# A nanobody on the N-terminal helices of a LysR-family regulator

## The starting design and how it sat

The target was a tcuABC transcriptional regulator of the LysR family from Pseudomonadota, possibly one domain of a longer protein. LysR-type regulators are bacterial transcription factors that bind DNA through a helix-turn-helix domain.

Target: MELRQLRYFVKIIEHGSLGRAALELEVGVSALSQQIAKLESELCTRLLNRSSMGGTPTSAGMAFLHHAQLSLR

The binder was a nanobody, numbered sequentially along the chain rather than by an antibody scheme.

Starting nanobody: QVQLVESGGGLVQPGGSLRLSCAASGFSSDPDAMGWYRQAPGKQRELVARFIYLGSPKYADSVKGRFTISGDNAKNTVYLQMNSLKPEDTAVYYCNARQYGIRLGSRADHYWGQGTQVTVSS

Folding the sequences together gives this model.
């Protein structure tokens, strides 16, 4: 896991939208989605709900964020 | 601590070329973007070019087609190839790195180099 992926995940949650997060981060929506999919694969769990806009975290996604923030302080 | 070190500035004739380099160190993880800003005497600092590791580079209109930004992801280094230089390109060029935080609602942090002088004069 790279910290950049965590920062991207935070921005997706903040905006509630993959598309709006991608605009702020200045990356393509496809590239951002691929980075989250890599993170999900490494964690063996889905972090975002499968809505068409893709910006709502699952309960596992919120738990992951909380633990990552505690570990990084 | 975070450090950005620029190199490659200097004096060049109109129509000439220079290549600027900026190496970043002290980051716990790679920045989200790196780039170049410039400031001429009596003017505001302005974006020249921004390299986005997972995106397309951004350029000021005044440099499009003449300047090319590139990055070396393995070294946290960004380069600015400046071709067809004009006297109006004379400025101090600053390297910048942008890094988003992990807290909801946090703003991006910006880090700056000390600058390197580029002078285009006949």
């Amino acid at each position: 896991m790279e910290l950049r992926q965590l920062r991207y995940f935070v921005k997706i949650i903040e905006h509630g939208s993959l598309g709006r997060a991608a605009l702020e981060l200045e990356v393509g929506v496809s590239a951002l989605s691929q980075q989250i999919a890599k993170l999900e694969s490494e964690l063996c769990t889905r972090l975002l709900n499968r809505s068409s806009m893709g910006g709502t975290p699952t309960s596992a996604g919120m738990a992951f964020l909380h633990h990552a923030q505690l570990s990084l302080r | 601590q975070v450090q950005l070190v620029e190199s490659g500035g200097g004096l060049v004739q109109p129509g000439g070329s220079l290549r600027l380099s900026c190496a970043a160190s002290g980051f716990s993880s790679d920045p989200d973007a790196m780039g170049w800003y410039r400031q001429a005497p009596g003017k505001q600092r302005e974006l020249v070019a921004r390299f986005i590791y997972l995106g397309s580079p951004k350029y000021a209109d005044s440099v499009k087609g003449r300047f090319t930004i590139s990055g070396d992801n393995a070294k946290n280094t960004v380069y600015l190839q400046m071709n067809s230089l004009k006297p109006e390109d004379t400025a101090v060029y600053y390297c910048n790195a942008r890094q988003y935080g992990i807290r909801l609602g946090s703003r991006a942090d910006h880090y700056w180099g000390q600058g390197t002088q580029v002078t285009v004069s006949s």

Every structure and binding effect described here was computed from models, not measured.

All three CDRs touched the target. In CDR1, D30 and D32 formed salt bridges with target R4 and R7, respectively. In CDR2, R50 paired with target E26, while L54 packed on Y8, V27 and Q35. CDR3 reached furthest: Y100 lay over R7, K11, E24 and L25, I102 met L6, Q69 and L72, and L104 rested on I13 and E14.

## R4, E26 and the I13/E14 patch

The first mutant was Y53H+L104I. Y53 had packed on target R4, and L104 on target I13 and E14. The pair was annotated as affinity-enhancing in prediction, and it became the baseline. H53 still packed on R4 and added an H-bond to it, I104 also reached L65, and D32 gained a salt bridge with R4. The extra polar contact with R4 may have helped, but the two replacements were not separated.

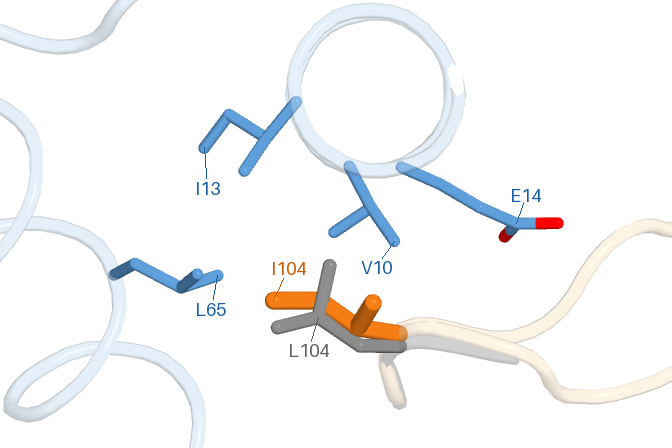
Close-up of L104I near target residues V10, I13, E14 and L65, with the old side chain gray, the new one orange and the target blue. Each close-up shows one of several predicted models, with close polar atoms joined by dashes; the text goes by what most predictions agree on, which may be fewer bonds.

Next came I52M+G101A. I52 packed on target E26, and G101 only grazed R7 and V10. The modelled interaction lost a great deal of strength against the baseline, which stayed as it was. Both new residues kept their predecessors' contacts, but the D32 salt bridge with R4 disappeared. That lost charge pairing may be part of the cause; the contacts explain little else.

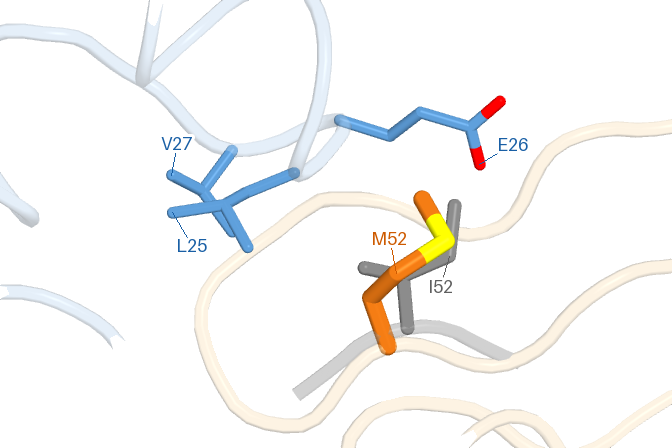
Close-up of I52M beside target residues L25, E26 and V27.

The third mutant was H53W+S106K. H53 packed on and H-bonded to target R4, while the backbone of S106 H-bonded to K11. In simulations of the complex, this mutant was predicted to bind less favorably than the baseline, which was kept. W53 still packed on R4 but had no H-bond to it, and D32 again lost its salt bridge with R4. Weaker polar contact with R4 is a plausible reason, though K106, which kept its backbone H-bond, also placed a positive charge near K11.

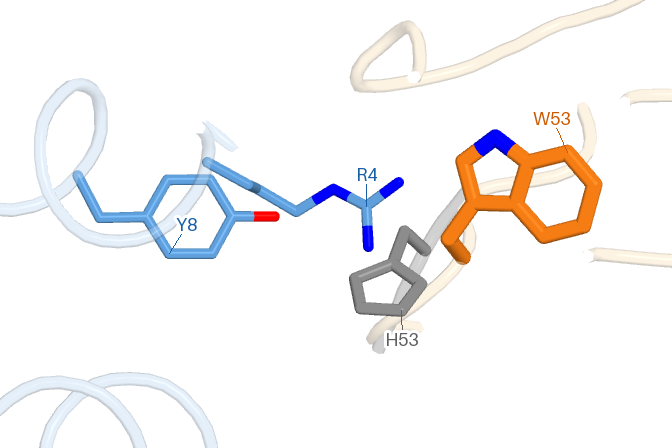
Close-up of H53W beside target residues R4 and Y8.

## The middle of CDR3, with R7 and E26

I102Y+R103L changed two neighbors. I102 packed on target L6, Q69 and L72 and made a backbone H-bond to Q69; R103 had only marginal contact with V10 and Q69. From what the model said, the pair likely enhanced binding, and it became the new baseline. Y102 packed on L3, L6, R7 and L72, H-bonded to R7 and kept the backbone H-bond to Q69, while Y100 lost its backbone H-bond to R7. Tyrosine probably suited this spot because it offered both a ring and a polar group, although L103 may have contributed.

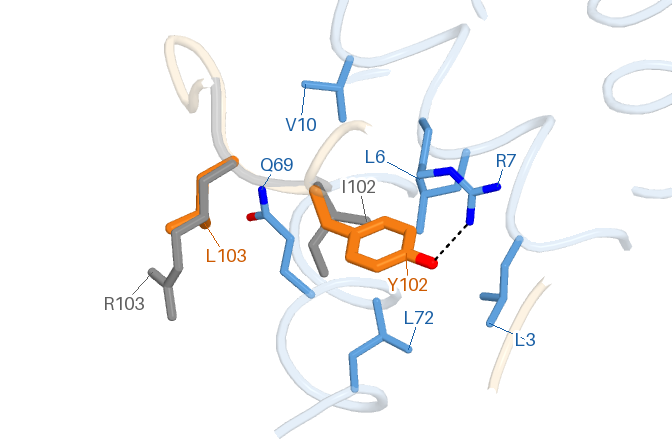
Close-up of I102Y and R103L with target residues L3, L6, R7, V10, Q69 and L72.

D32E was tested alone. D32 formed a salt bridge with target R7. The mutant was logged as a predicted binder likely on par with the baseline, which was left unchanged. E32 kept the salt bridge, and Y100 regained its backbone H-bond to R7. The preserved negative charge probably explains the similar result.

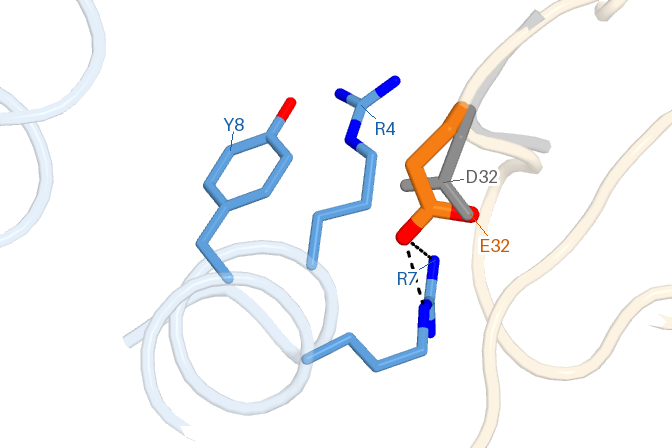
Close-up of D32E with target residues R4, R7 and Y8.

R98K was also a single replacement. The R98 side chain H-bonded to the backbone of target L25 and formed a salt bridge with E26. The predicted annotation was affinity-enhancing, and K98 joined the baseline. Yet K98 made only slight contact with E26, and both of the arginine's polar contacts were gone. The contacts do not explain the gain; they show only that those two bonds were not essential in the model.

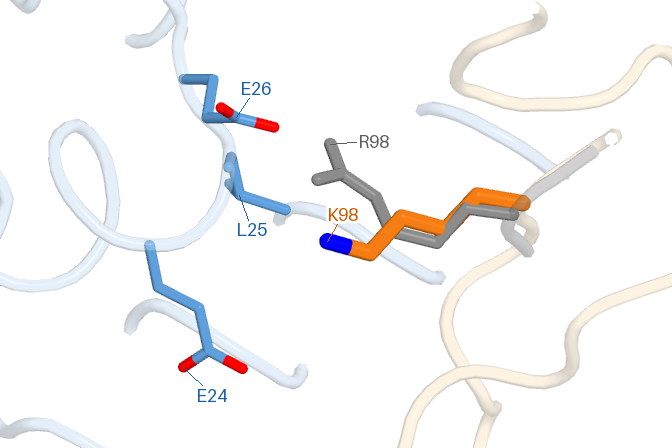
Close-up of R98K with target residues E24, L25 and E26.

Y102W returned to the middle of the loop. Y102 packed on target L3, L6, R7 and L72, with a side-chain H-bond to R7 and a backbone H-bond to Q69. The predicted interaction was far weaker than the baseline's, so Y102 stayed. The model gave no reliable placement for W102, leaving no contacts to read. Tryptophan's larger ring system may not have fitted where tyrosine did.

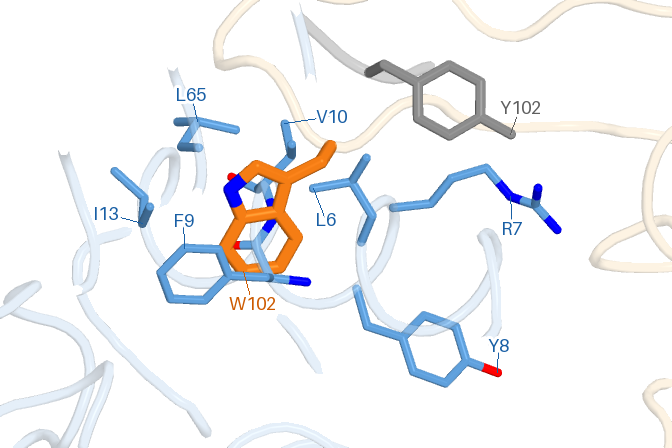
Y102W laid onto the earlier design's pose, near target residues L6, R7, Y8, F9, V10, I13 and L65.

## The CDR2 edge and the CDR3 tip

K58R+Q99W paired a residue that brushed target E26 with one that packed on R7. In simulations with the target, the mutant was predicted to bind far less favorably than the baseline, which was retained. Neither new side chain could be placed with confidence. R58 preserved the positive charge, so the bulk of W99 is the likelier problem, but no mutant tested it alone.

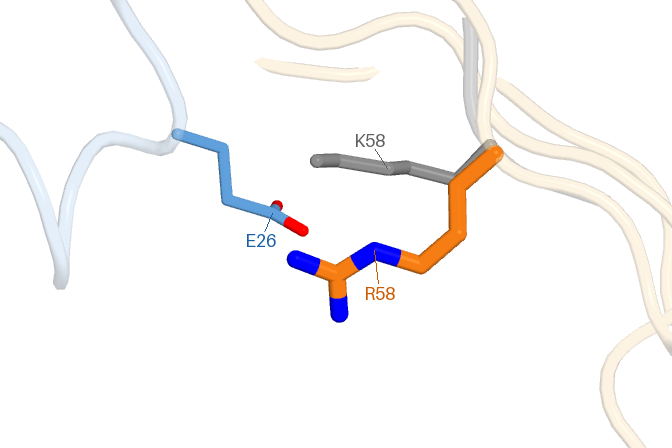
K58R laid onto the earlier design's pose, beside target residue E26.

G55Q+Y100S followed. G55 lay at the margin of target E26 and V27; Y100 packed on R7, K11, E24 and L25, and its side chain H-bonded to the backbone of E24. The model's verdict was that binding was likely to be strongly diminished, and the baseline stood. The pose was too uncertain to assign new contacts. Serine is too small to replace the packing of a tyrosine ring, a likely reason, though Q55 was present too.

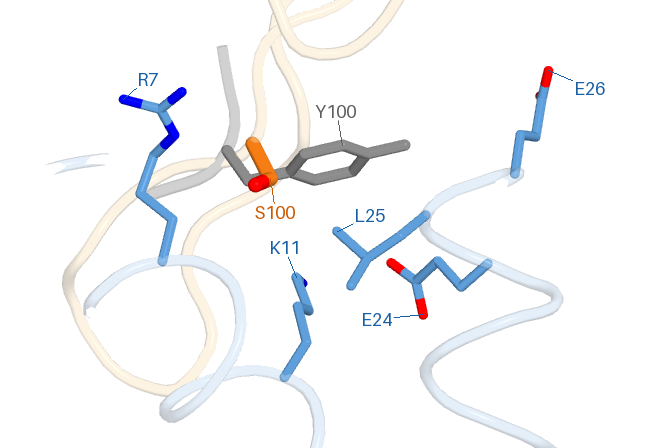
Close-up of Y100S with target residues R7, K11, E24, L25 and E26.

I52P+L103S combined a residue packed on target E26 with one lying lightly against V10 and Q69. The log entry predicted a looser binder than the baseline, which was kept. P52 still packed on E26, S103 kept its light contacts, and L54 even gained packing on V27. These contacts do not account for the loss.

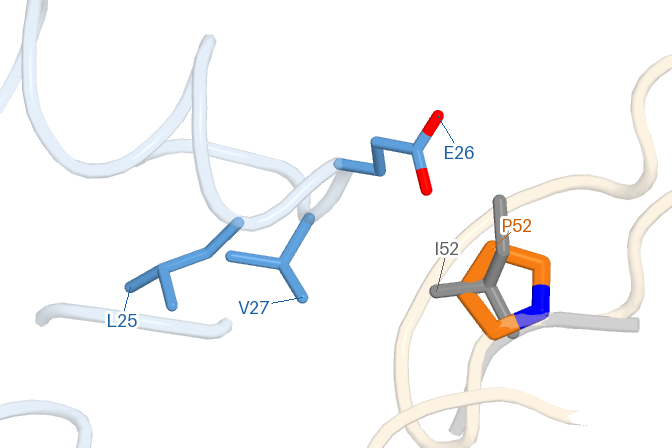
Close-up of I52P beside target residues L25, E26 and V27.

## CDR1, CDR2 and the far arm of CDR3

S29R+L103G altered S29, which packed on target L3 and H-bonded to R7, and L103, which sat loosely by V10 and Q69. The mutant's predicted annotation was strongly affinity-reducing, so the baseline did not change. The modelled arrangement was unreliable. R29 would have brought positive charge close to R4 and R7, where repulsion is a reasonable suspicion, but L103G could also have contributed.

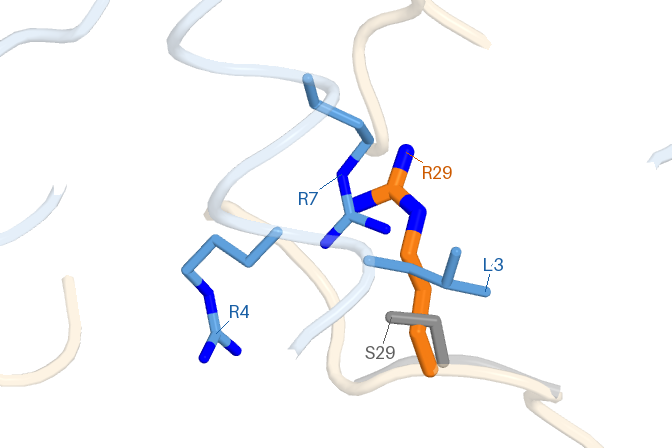
S29R laid onto the earlier design's pose, near target residues L3, R4 and R7.

L54K+I104L changed two packing residues: L54 against target Y8 and Q35, and I104 against I13, E14 and L65. The predicted interaction lost much of its strength against the baseline, which was retained. No dependable new contacts emerged. Since the starting design had carried L104 in a confident pose, the charged K54 is the stronger suspect, though not an isolated one.

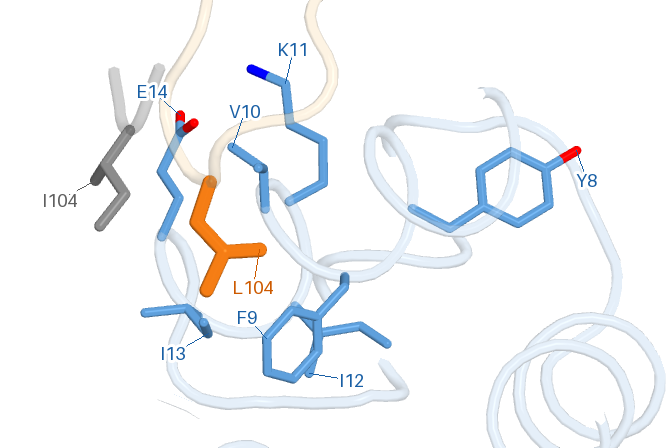
I104L laid onto the earlier design's pose, near target residues Y8, F9, V10, K11, I12, I13 and E14.

I52Y+L54Y placed two aromatics in CDR2, where I52 packed on target E26 and L54 on Y8 and Q35. In simulations, the mutant was expected to bind far less favorably than the baseline, which remained in place. Y52 nevertheless gained an H-bond to E26, Y54 touched R4, Y8, V27 and Q35 with an H-bond to Q35, and K58 formed a salt bridge with E26. I104 lost its packing on I13, but the contacts as a whole do not explain so large a drop.

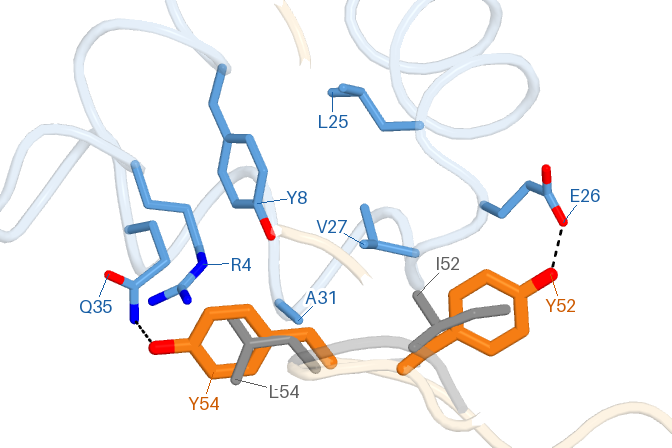
Close-up of I52Y and L54Y with target residues R4, Y8, L25, E26, V27, A31 and Q35.

D32N+S106H involved D32, in salt bridges with target R4 and R7, and S106, whose backbone H-bonded to K11. The model suggested a likely and severe reduction in binding, so the baseline held. It offered no trustworthy pose. Asparagine is neutral and cannot form those salt bridges, which may explain much of the loss, with H106 as an unresolved second factor.

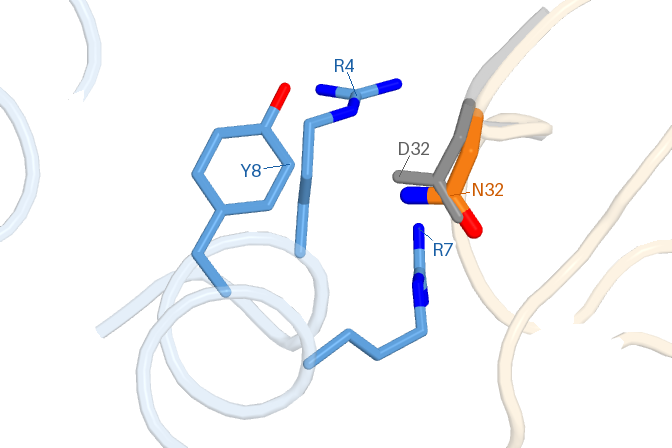
D32N laid onto the earlier design's pose, near target residues R4, R7 and Y8.

I52L+G105N paired I52, packed on target E26, with G105, whose backbone H-bonded to target E14. The logged prediction was a much looser binder than the baseline, which was kept. The new contacts could not be resolved. I52L was a mild change, so the added side chain at 105 may have mattered more.

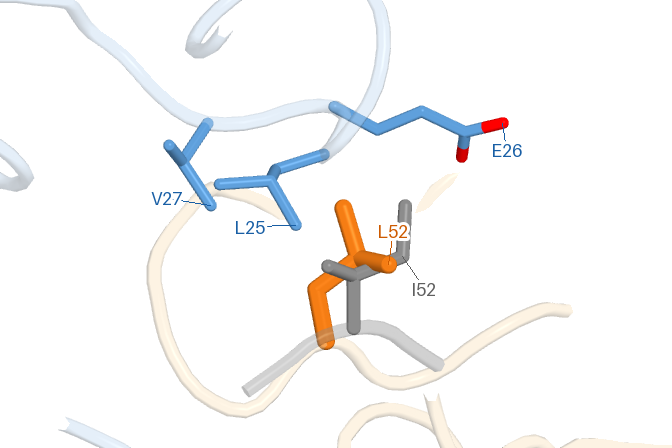
Close-up of I52L beside target residues L25, E26 and V27.

Y102L tested the middle of CDR3 alone. Y102 packed on target L3, L6, R7 and L72, H-bonded to R7 through its side chain and to Q69 through its backbone. The predicted annotation was affinity-reducing, and Y102 was retained. L102 kept packing on L6 and R7 and the backbone H-bond, but lost L3, L72 and the side-chain H-bond. Leucine has no polar group to replace that bond, a likely reason for the loss.

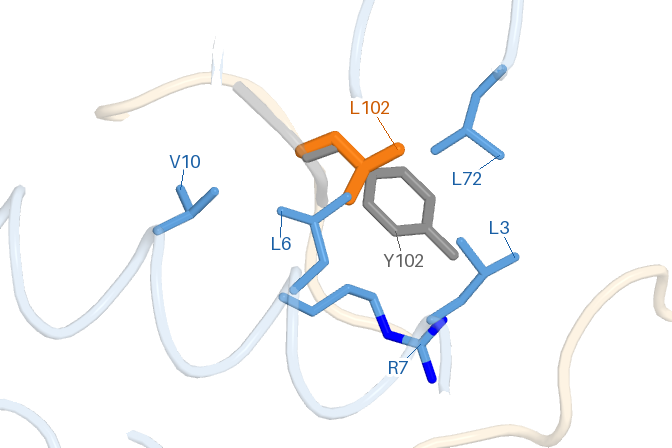
Close-up of Y102L with target residues L3, L6, R7, V10 and L72.

I104P+G105S changed adjacent residues: I104 packed on target I13, E14 and L65, and the G105 backbone H-bonded to E14. The modelled interaction was far weaker than the baseline's, which again stood. There was no credible pose to interpret. Proline restricts the backbone and may have disturbed the loop, but G105S was not tested separately.

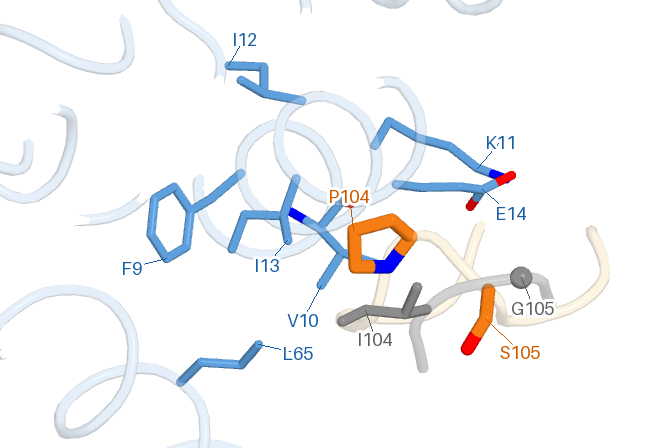
I104P and G105S laid onto the earlier design's pose, near target residues F9, V10, K11, I12, I13, E14 and L65.

## The final design

The overall best design carried Y53H, L104I, I102Y, R103L and R98K, and was predicted to bind far better than the starting nanobody.

Final nanobody: QVQLVESGGGLVQPGGSLRLSCAASGFSSDPDAMGWYRQAPGKQRELVARFIHLGSPKYADSVKGRFTISGDNAKNTVYLQMNSLKPEDTAVYYCNAKQYGYLIGSRADHYWGQGTQVTVSS

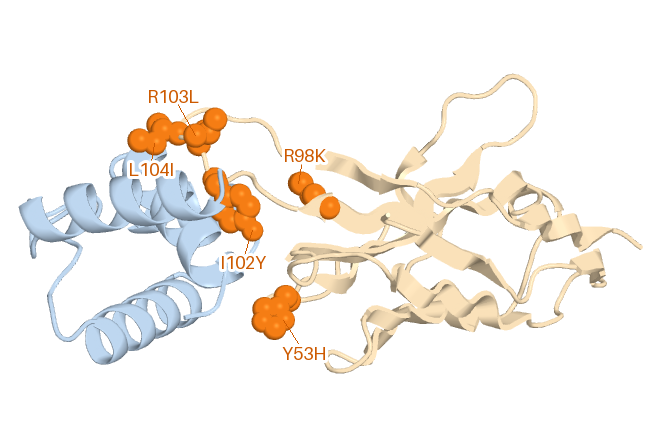
The whole final complex, with the target pale blue, the binder pale orange and the side chains that differ from the start shown as orange spheres.

## What this target wants from a binder

The predictions favored negative charge facing target R4 and R7. At position 32, aspartate and glutamate performed alike, while asparagine accompanied a large predicted loss in a paired mutant. Histidine at 53 appeared in the better designs, but its own contribution was not isolated.

The clearest preference was for tyrosine at 102, where it combined packing with an H-bond to R7; both tryptophan and leucine were predicted to be worse as single replacements. Tyrosine at 100 also looked important, though its loss was tested only alongside G55Q.

Near E26, lysine at 98 was preferred to arginine for reasons the contacts did not reveal. Isoleucine at 52 and leucine at 54 were safest left alone: every mutant that changed them fared worse in the predictions, always with a second replacement present. Isoleucine at 104 and glycine at 105 deserve the same caution.

The predictions advised against removing the negative charge at 32, replacing Y102, or counting contacts alone, since I52Y+L54Y gained several and still fared far worse.